# Interface mutations in a minibinder against an SMI1/KNR4 family protein

Target, an SMI1/KNR4 family protein from Bacillota: MAREHRTAFQFKKWAIDLYEPATVDEIQQVEKELQIVLPKVYKELLGASNGVYGNLVQLYSTDGLIEMNKTYEVQNYAPGYVSIGNDNGGYHLLMRAVEEAVNFQLVSDGYGVPTENDITDNFLSWLNSDAGDPWRNE

Starting binder, 73 residues: MRRRRDRYEEYLRLYSLETLVRLLERGVRERGIEVPPHILRRAEYQLEQYRRYPESATERNKEYIAELVEIIR

The target site consisted mostly of loops, mixing acidic residues (D17, E26, D63, E67, D109) with aromatic and nonpolar ones (Y19, Y53, Y60, M68, W135). The binder met it mainly through its arginine-rich helix 1, the turn into helix 2 and the loop after helix 3.

All structures and effects were computed, not determined by experiment. Each variant was made from and compared with the baseline, the best design at that point.

## Helix 1 and the flanking loops

The binder bearing R60M was predicted to engage the target far less tightly than the baseline. Binder R60, in the loop after helix 3, had rested against target W135. With methionine there was no reliable binding mode, suggesting that the flat, cationic end of arginine suited the indole ring.

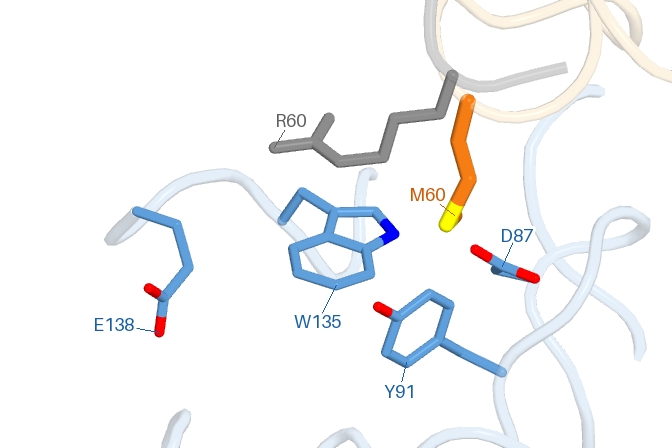
R60M laid onto the earlier pose, with the old side chain in gray, the new one in orange and target D87, Y91, W135 and E138 in blue. Here and below, any dashes link polar atoms that lie close in one sampled model; the description keeps to bonds found in a majority of the models.

The predicted affinity of the R5L variant came out far behind the baseline. In helix 1, binder R5 had formed salt bridges with target E26 and D63 and lain against Y19 and N50. Leucine cannot pair with acids, which may explain why the binder's placement became uncertain.

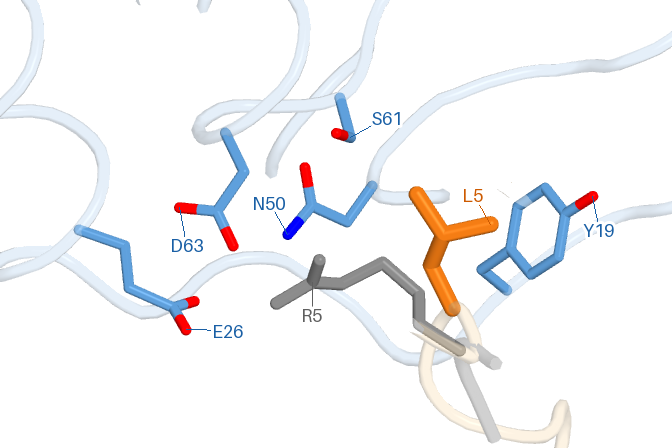
R5L beside target Y19, E26, N50 and D63.

When E10K was introduced into helix 1, modelled binding was greatly weakened. Binder E10 had hydrogen-bonded to target S61 while sitting near the like-charged D63. Lysine could in principle have relieved that repulsion, yet no dependable complex emerged, perhaps because another long cation fitted poorly among the helix's arginines.

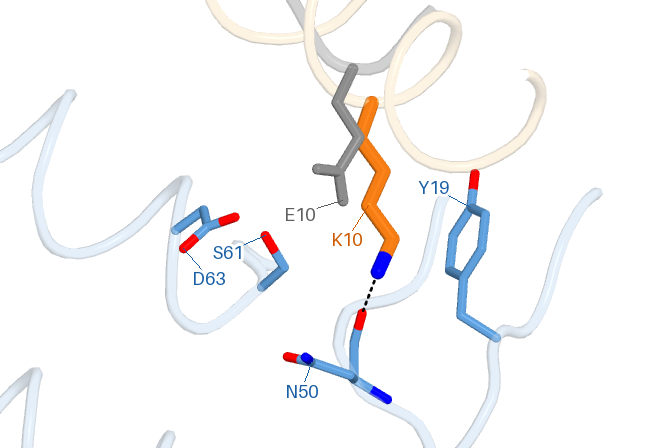
E10K beside target Y19, N50, S61 and D63.

With R3F, binding was expected to be far poorer. Binder R3, early in helix 1, had paired with target D17, packed against Y19 and made backbone hydrogen bonds to L18 and E20. The variant could not be docked with confidence, possibly because a rigid, neutral ring was a poor match for this polar edge.

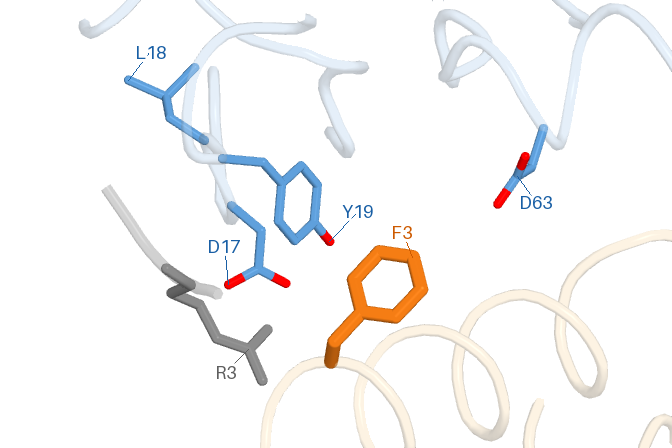
R3F laid onto the earlier pose, beside target D17, L18, Y19 and D63.

The binder bearing R13L was predicted to hold the target far less tightly. In helix 1, R13 had made a salt bridge to target D17, a hydrogen bond to Y19 and a backbone hydrogen bond to Q58, and had packed against target Y53. Leucine lacks the polar side-chain groups, a plausible reason why no clear binding mode remained.

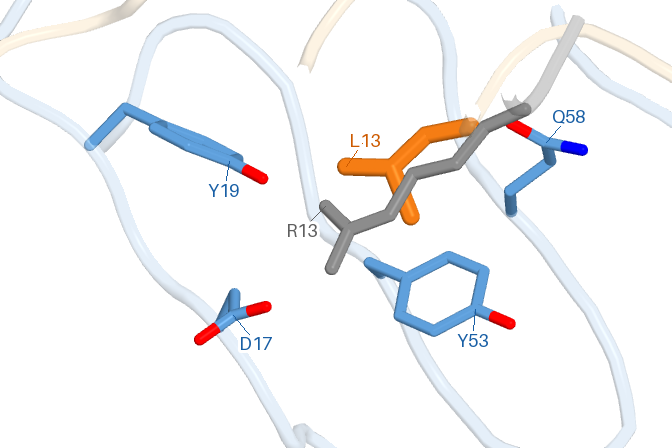
R13L beside target D17, Y19, Y53 and Q58.

The computed affinity of the M1Q variant fell far behind the baseline. The binder's terminal methionine had only grazed target L18, so the contacts did not explain why the complex became unreliable.

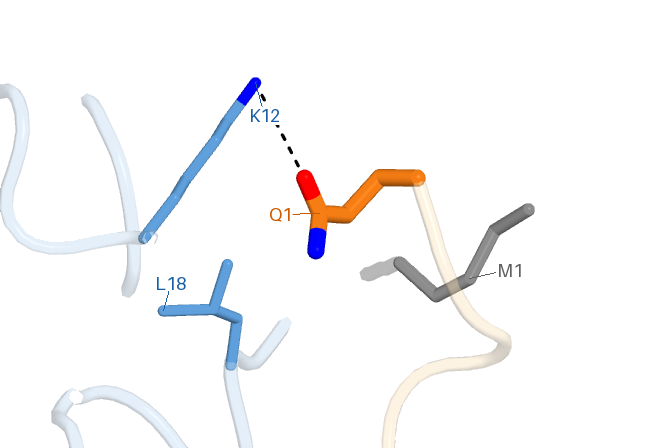
M1Q beside target K12 and L18.

When R60A was introduced, predicted binding was sharply weakened. Alanine removed most of the side chain that had met target W135, and the binder had no well-defined position. Together with R60M, this suggested that a nonpolar residue, long or short, could not replace this arginine.

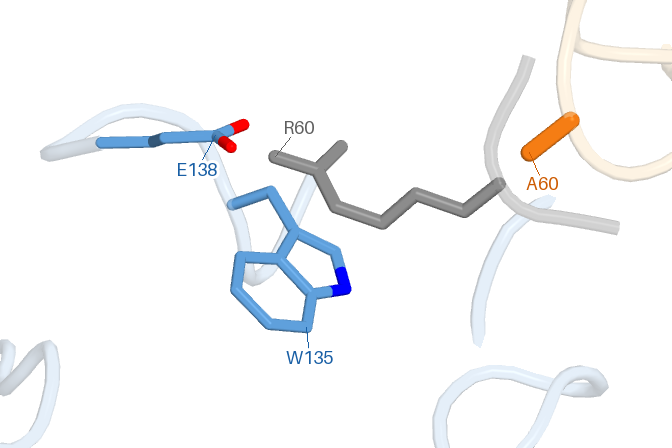
R60A beside target W135 and E138.

With E10Q, binding was expected to be better. Glutamine exchanged the hydrogen bond to target S61 for one to the N50 backbone and packed against Y19, with no negative charge to oppose D63. The binder shifted: its Y15 gained hydrogen bonds to target E67 and T71, and its R42 a salt bridge to E67. Binder R3 lost its salt bridge to target D17, its packing against Y19 and its backbone bond to E20. Given the lysine result, a neutral amide appeared to suit this position better than either charge. E10Q was carried forward.

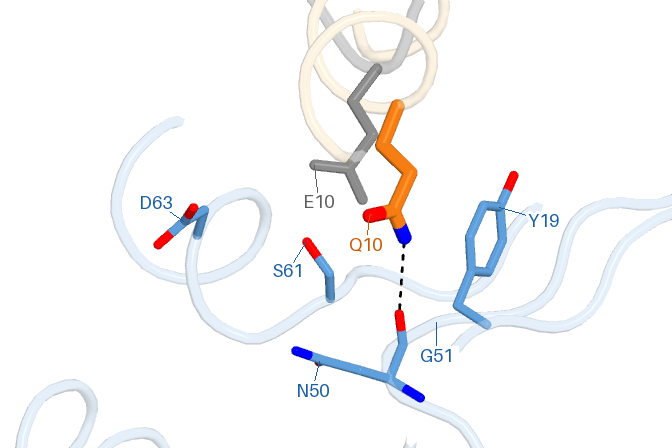
E10Q beside target Y19, N50, S61 and D63.

## Around the target's D63–T71 helix

The binder bearing R7E was predicted to engage the target far less tightly than the new baseline. In helix 1, R7 had bridged target E26 and D63. Glutamate probably turned that attraction into repulsion, and no trustworthy complex was obtained.

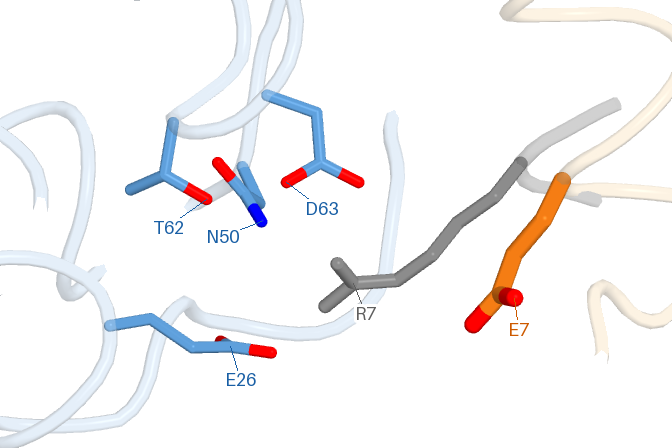
R7E beside target E26, N50, T62 and D63.

The predicted affinity of the L14M variant came out behind the baseline. At the end of helix 1, binder L14 had packed against target Y60, G64, E67 and M68. Methionine kept Y60, G64 and the backbone hydrogen bond to N86, but lost E67 and M68. The flexible, unbranched chain apparently fitted this patch less well, despite new packing of binder S16 against target N86.

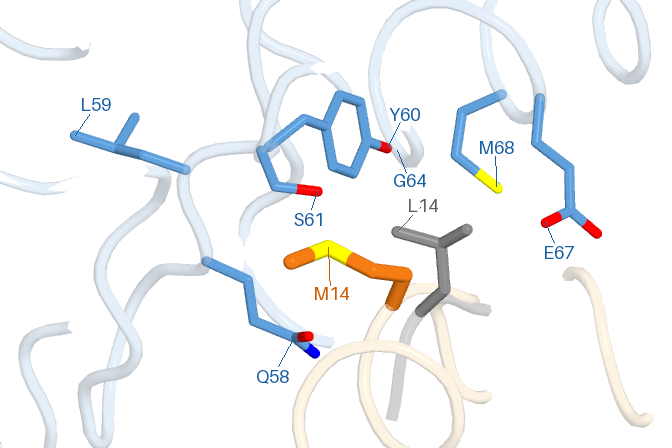
L14M beside target Y60, G64, E67 and M68.

When Q10S was introduced, modelled binding was greatly weakened and the binder's placement became doubtful. Serine was probably too short to reach target Y19 and the N50 backbone as glutamine had, implying that neutrality alone was insufficient at binder position 10.

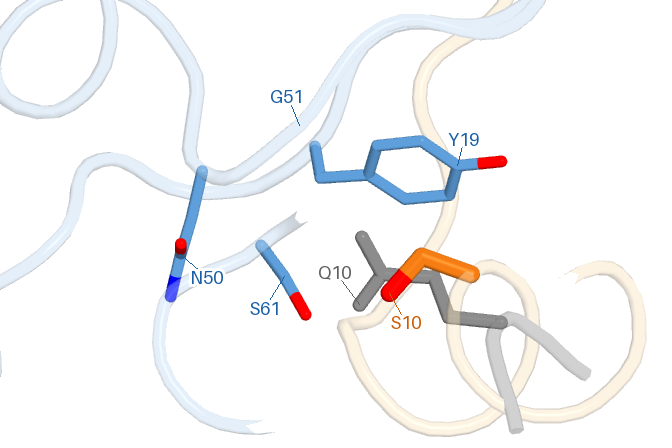
Q10S beside target Y19, N50, G51 and S61.

With Y15S, binding was expected to be far poorer. Binder Y15, in the turn after helix 1, had lain against target M68 and T71 and hydrogen-bonded to E67 and T71. Serine retains a hydroxyl but has neither the ring nor its reach, which may account for the lack of a convincing complex.

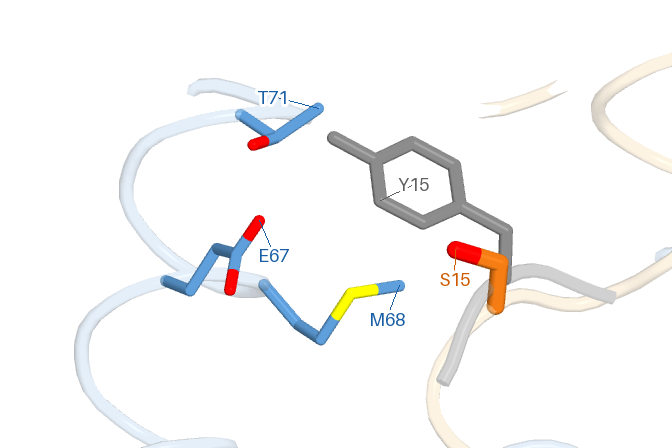
Y15S beside target E67, M68 and T71.

## Around the target's loops

The binder bearing S56N was predicted to engage the target more tightly than the baseline. In the loop after helix 3, S56 had only brushed target N55, and asparagine lightly touched both I16 and N55. Elsewhere, binder R3 gained a salt bridge to target E20. The faint local contacts did little to explain the gain. S56N was carried forward alongside E10Q.

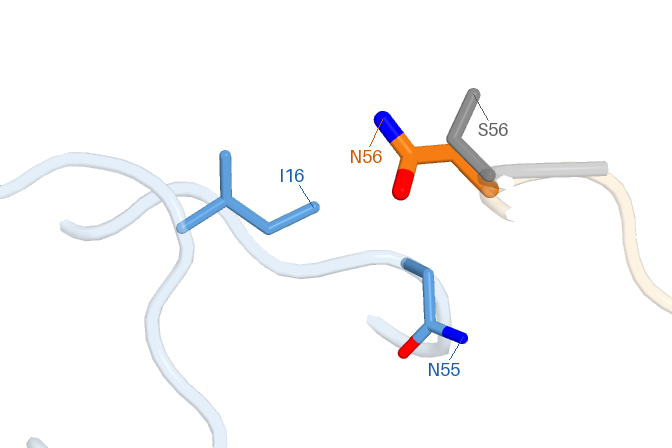
S56N beside target I16 and N55.

The computed affinity of the D6P variant came out far behind the baseline. Binder D6 had packed against target Y19, whereas proline scarcely reached it, and the bridge from binder R3 to target E20 was lost. Proline lacks a backbone amide hydrogen and may have distorted helix 1.

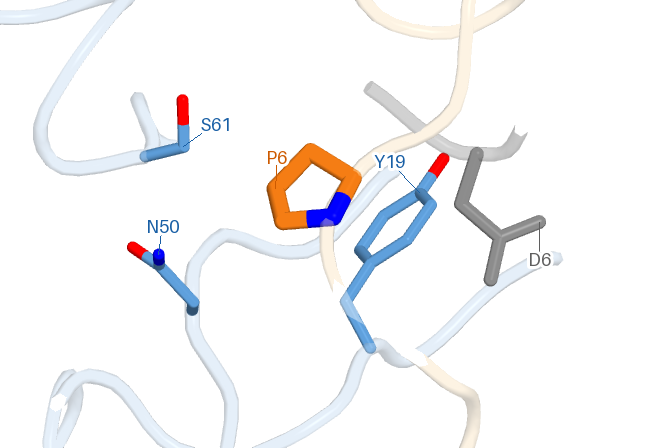
D6P beside target Y19, N50 and S61.

When L14V was introduced, predicted binding was improved. Valine gave up target G64 and E67 but kept Y60, M68 and the backbone bond to N86. Binder L17 regained a backbone hydrogen bond to target G89, and binder N61 gained a bond to the target N88 backbone. Set beside L14M, this suggested that a compact, branched side chain preserved M68 packing while letting nearby loops settle together. L14V joined the baseline.

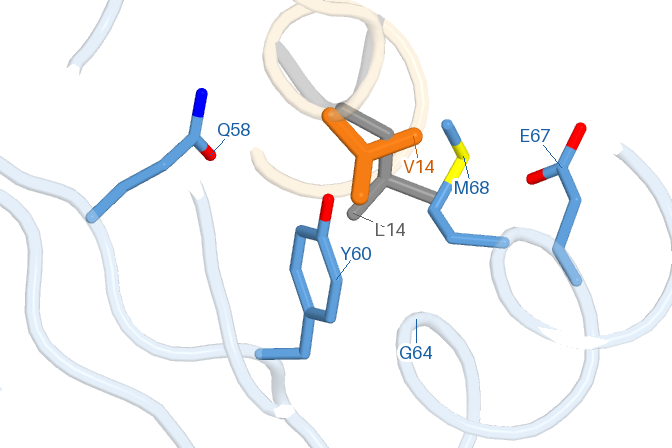
L14V beside target Y60, G64, E67 and M68.

With R13H, binding was expected to be far poorer. Histidine still packed against target Y53 but lost the bonds to D17, Y19 and Q58. The binder shifted, and its R2 gained contacts with target F11 and K12, while its D6 left target Y19 and its Y15 left target T71. As with leucine, the likely deficit was arginine's reach and charge.

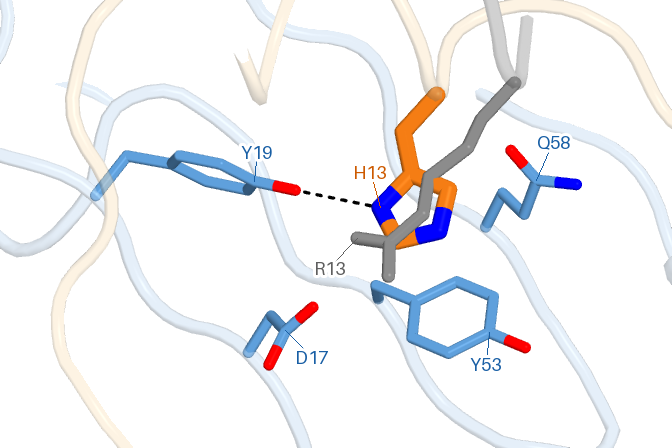
R13H beside target D17, Y19, Y53 and Q58.

The binder bearing S16D was predicted to hold the target less tightly than the baseline. Just before helix 2, S16 had packed against target N86 and hydrogen-bonded to D109 and the G89 backbone. Aspartate bonded to the backbone of target N88, G89 and G90, but brought negative charge close to D87 and D109. Binder L17 and E18 lost their backbone bonds to target G89, binder L17 and Y50 gained bonds to N88, and binder R60 switched its salt bridge from target D133 to E138. Repulsion and the lost backbone pairing probably outweighed the new bonds.

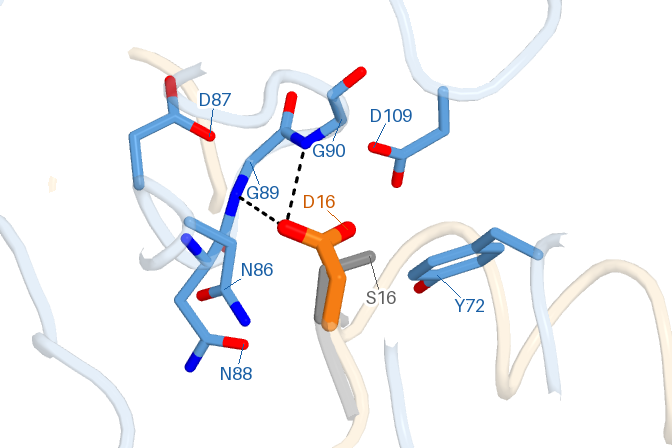
S16D beside target N86, D87, N88, G89, G90 and D109.

## The whole interface

The best design combined E10Q, L14V and S56N. It had a confidently modelled interface and was predicted to bind far better than the starting design.

Final sequence: MRRRRDRYEQYLRVYSLETLVRLLERGVRERGIEVPPHILRRAEYQLEQYRRYPENATERNKEYIAELVEIIR

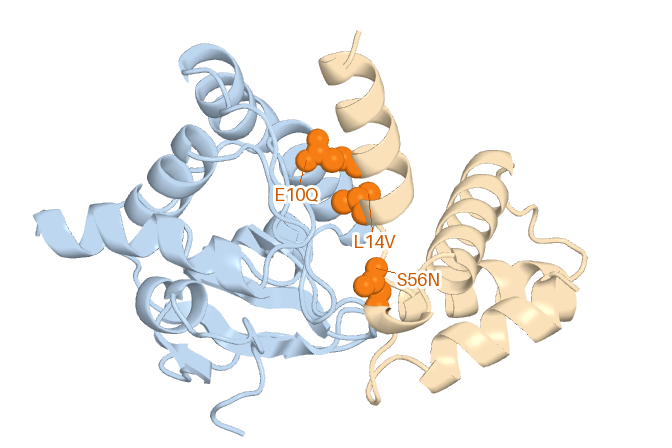
The final complex, with the target in pale blue, the binder in pale orange and the side chains changed from the start as orange spheres.

The predictions favored arginine at three binder positions: 7, facing target E26 and D63; 13, facing D17, Y19 and Y53; and 60, facing D133 and W135. Binder position 10 did best with a neutral amide long enough to reach target Y19 and N50. Around target M68, the models preferred a compact, branched residue at binder position 14 and tyrosine at 15. A small, neutral hydroxyl at 16 suited target G89 and D109, and asparagine was favored at 56 for unclear reasons.

The predictions argued against acids at binder positions 7, 10 and 16, each near target carboxylates, and against lysine or serine at 10, methionine at 14 and proline at 6. Nonpolar replacements for interface arginines were consistently disfavored, although binder R3 and R5 were tested only in the starting design and were not among the final contacts.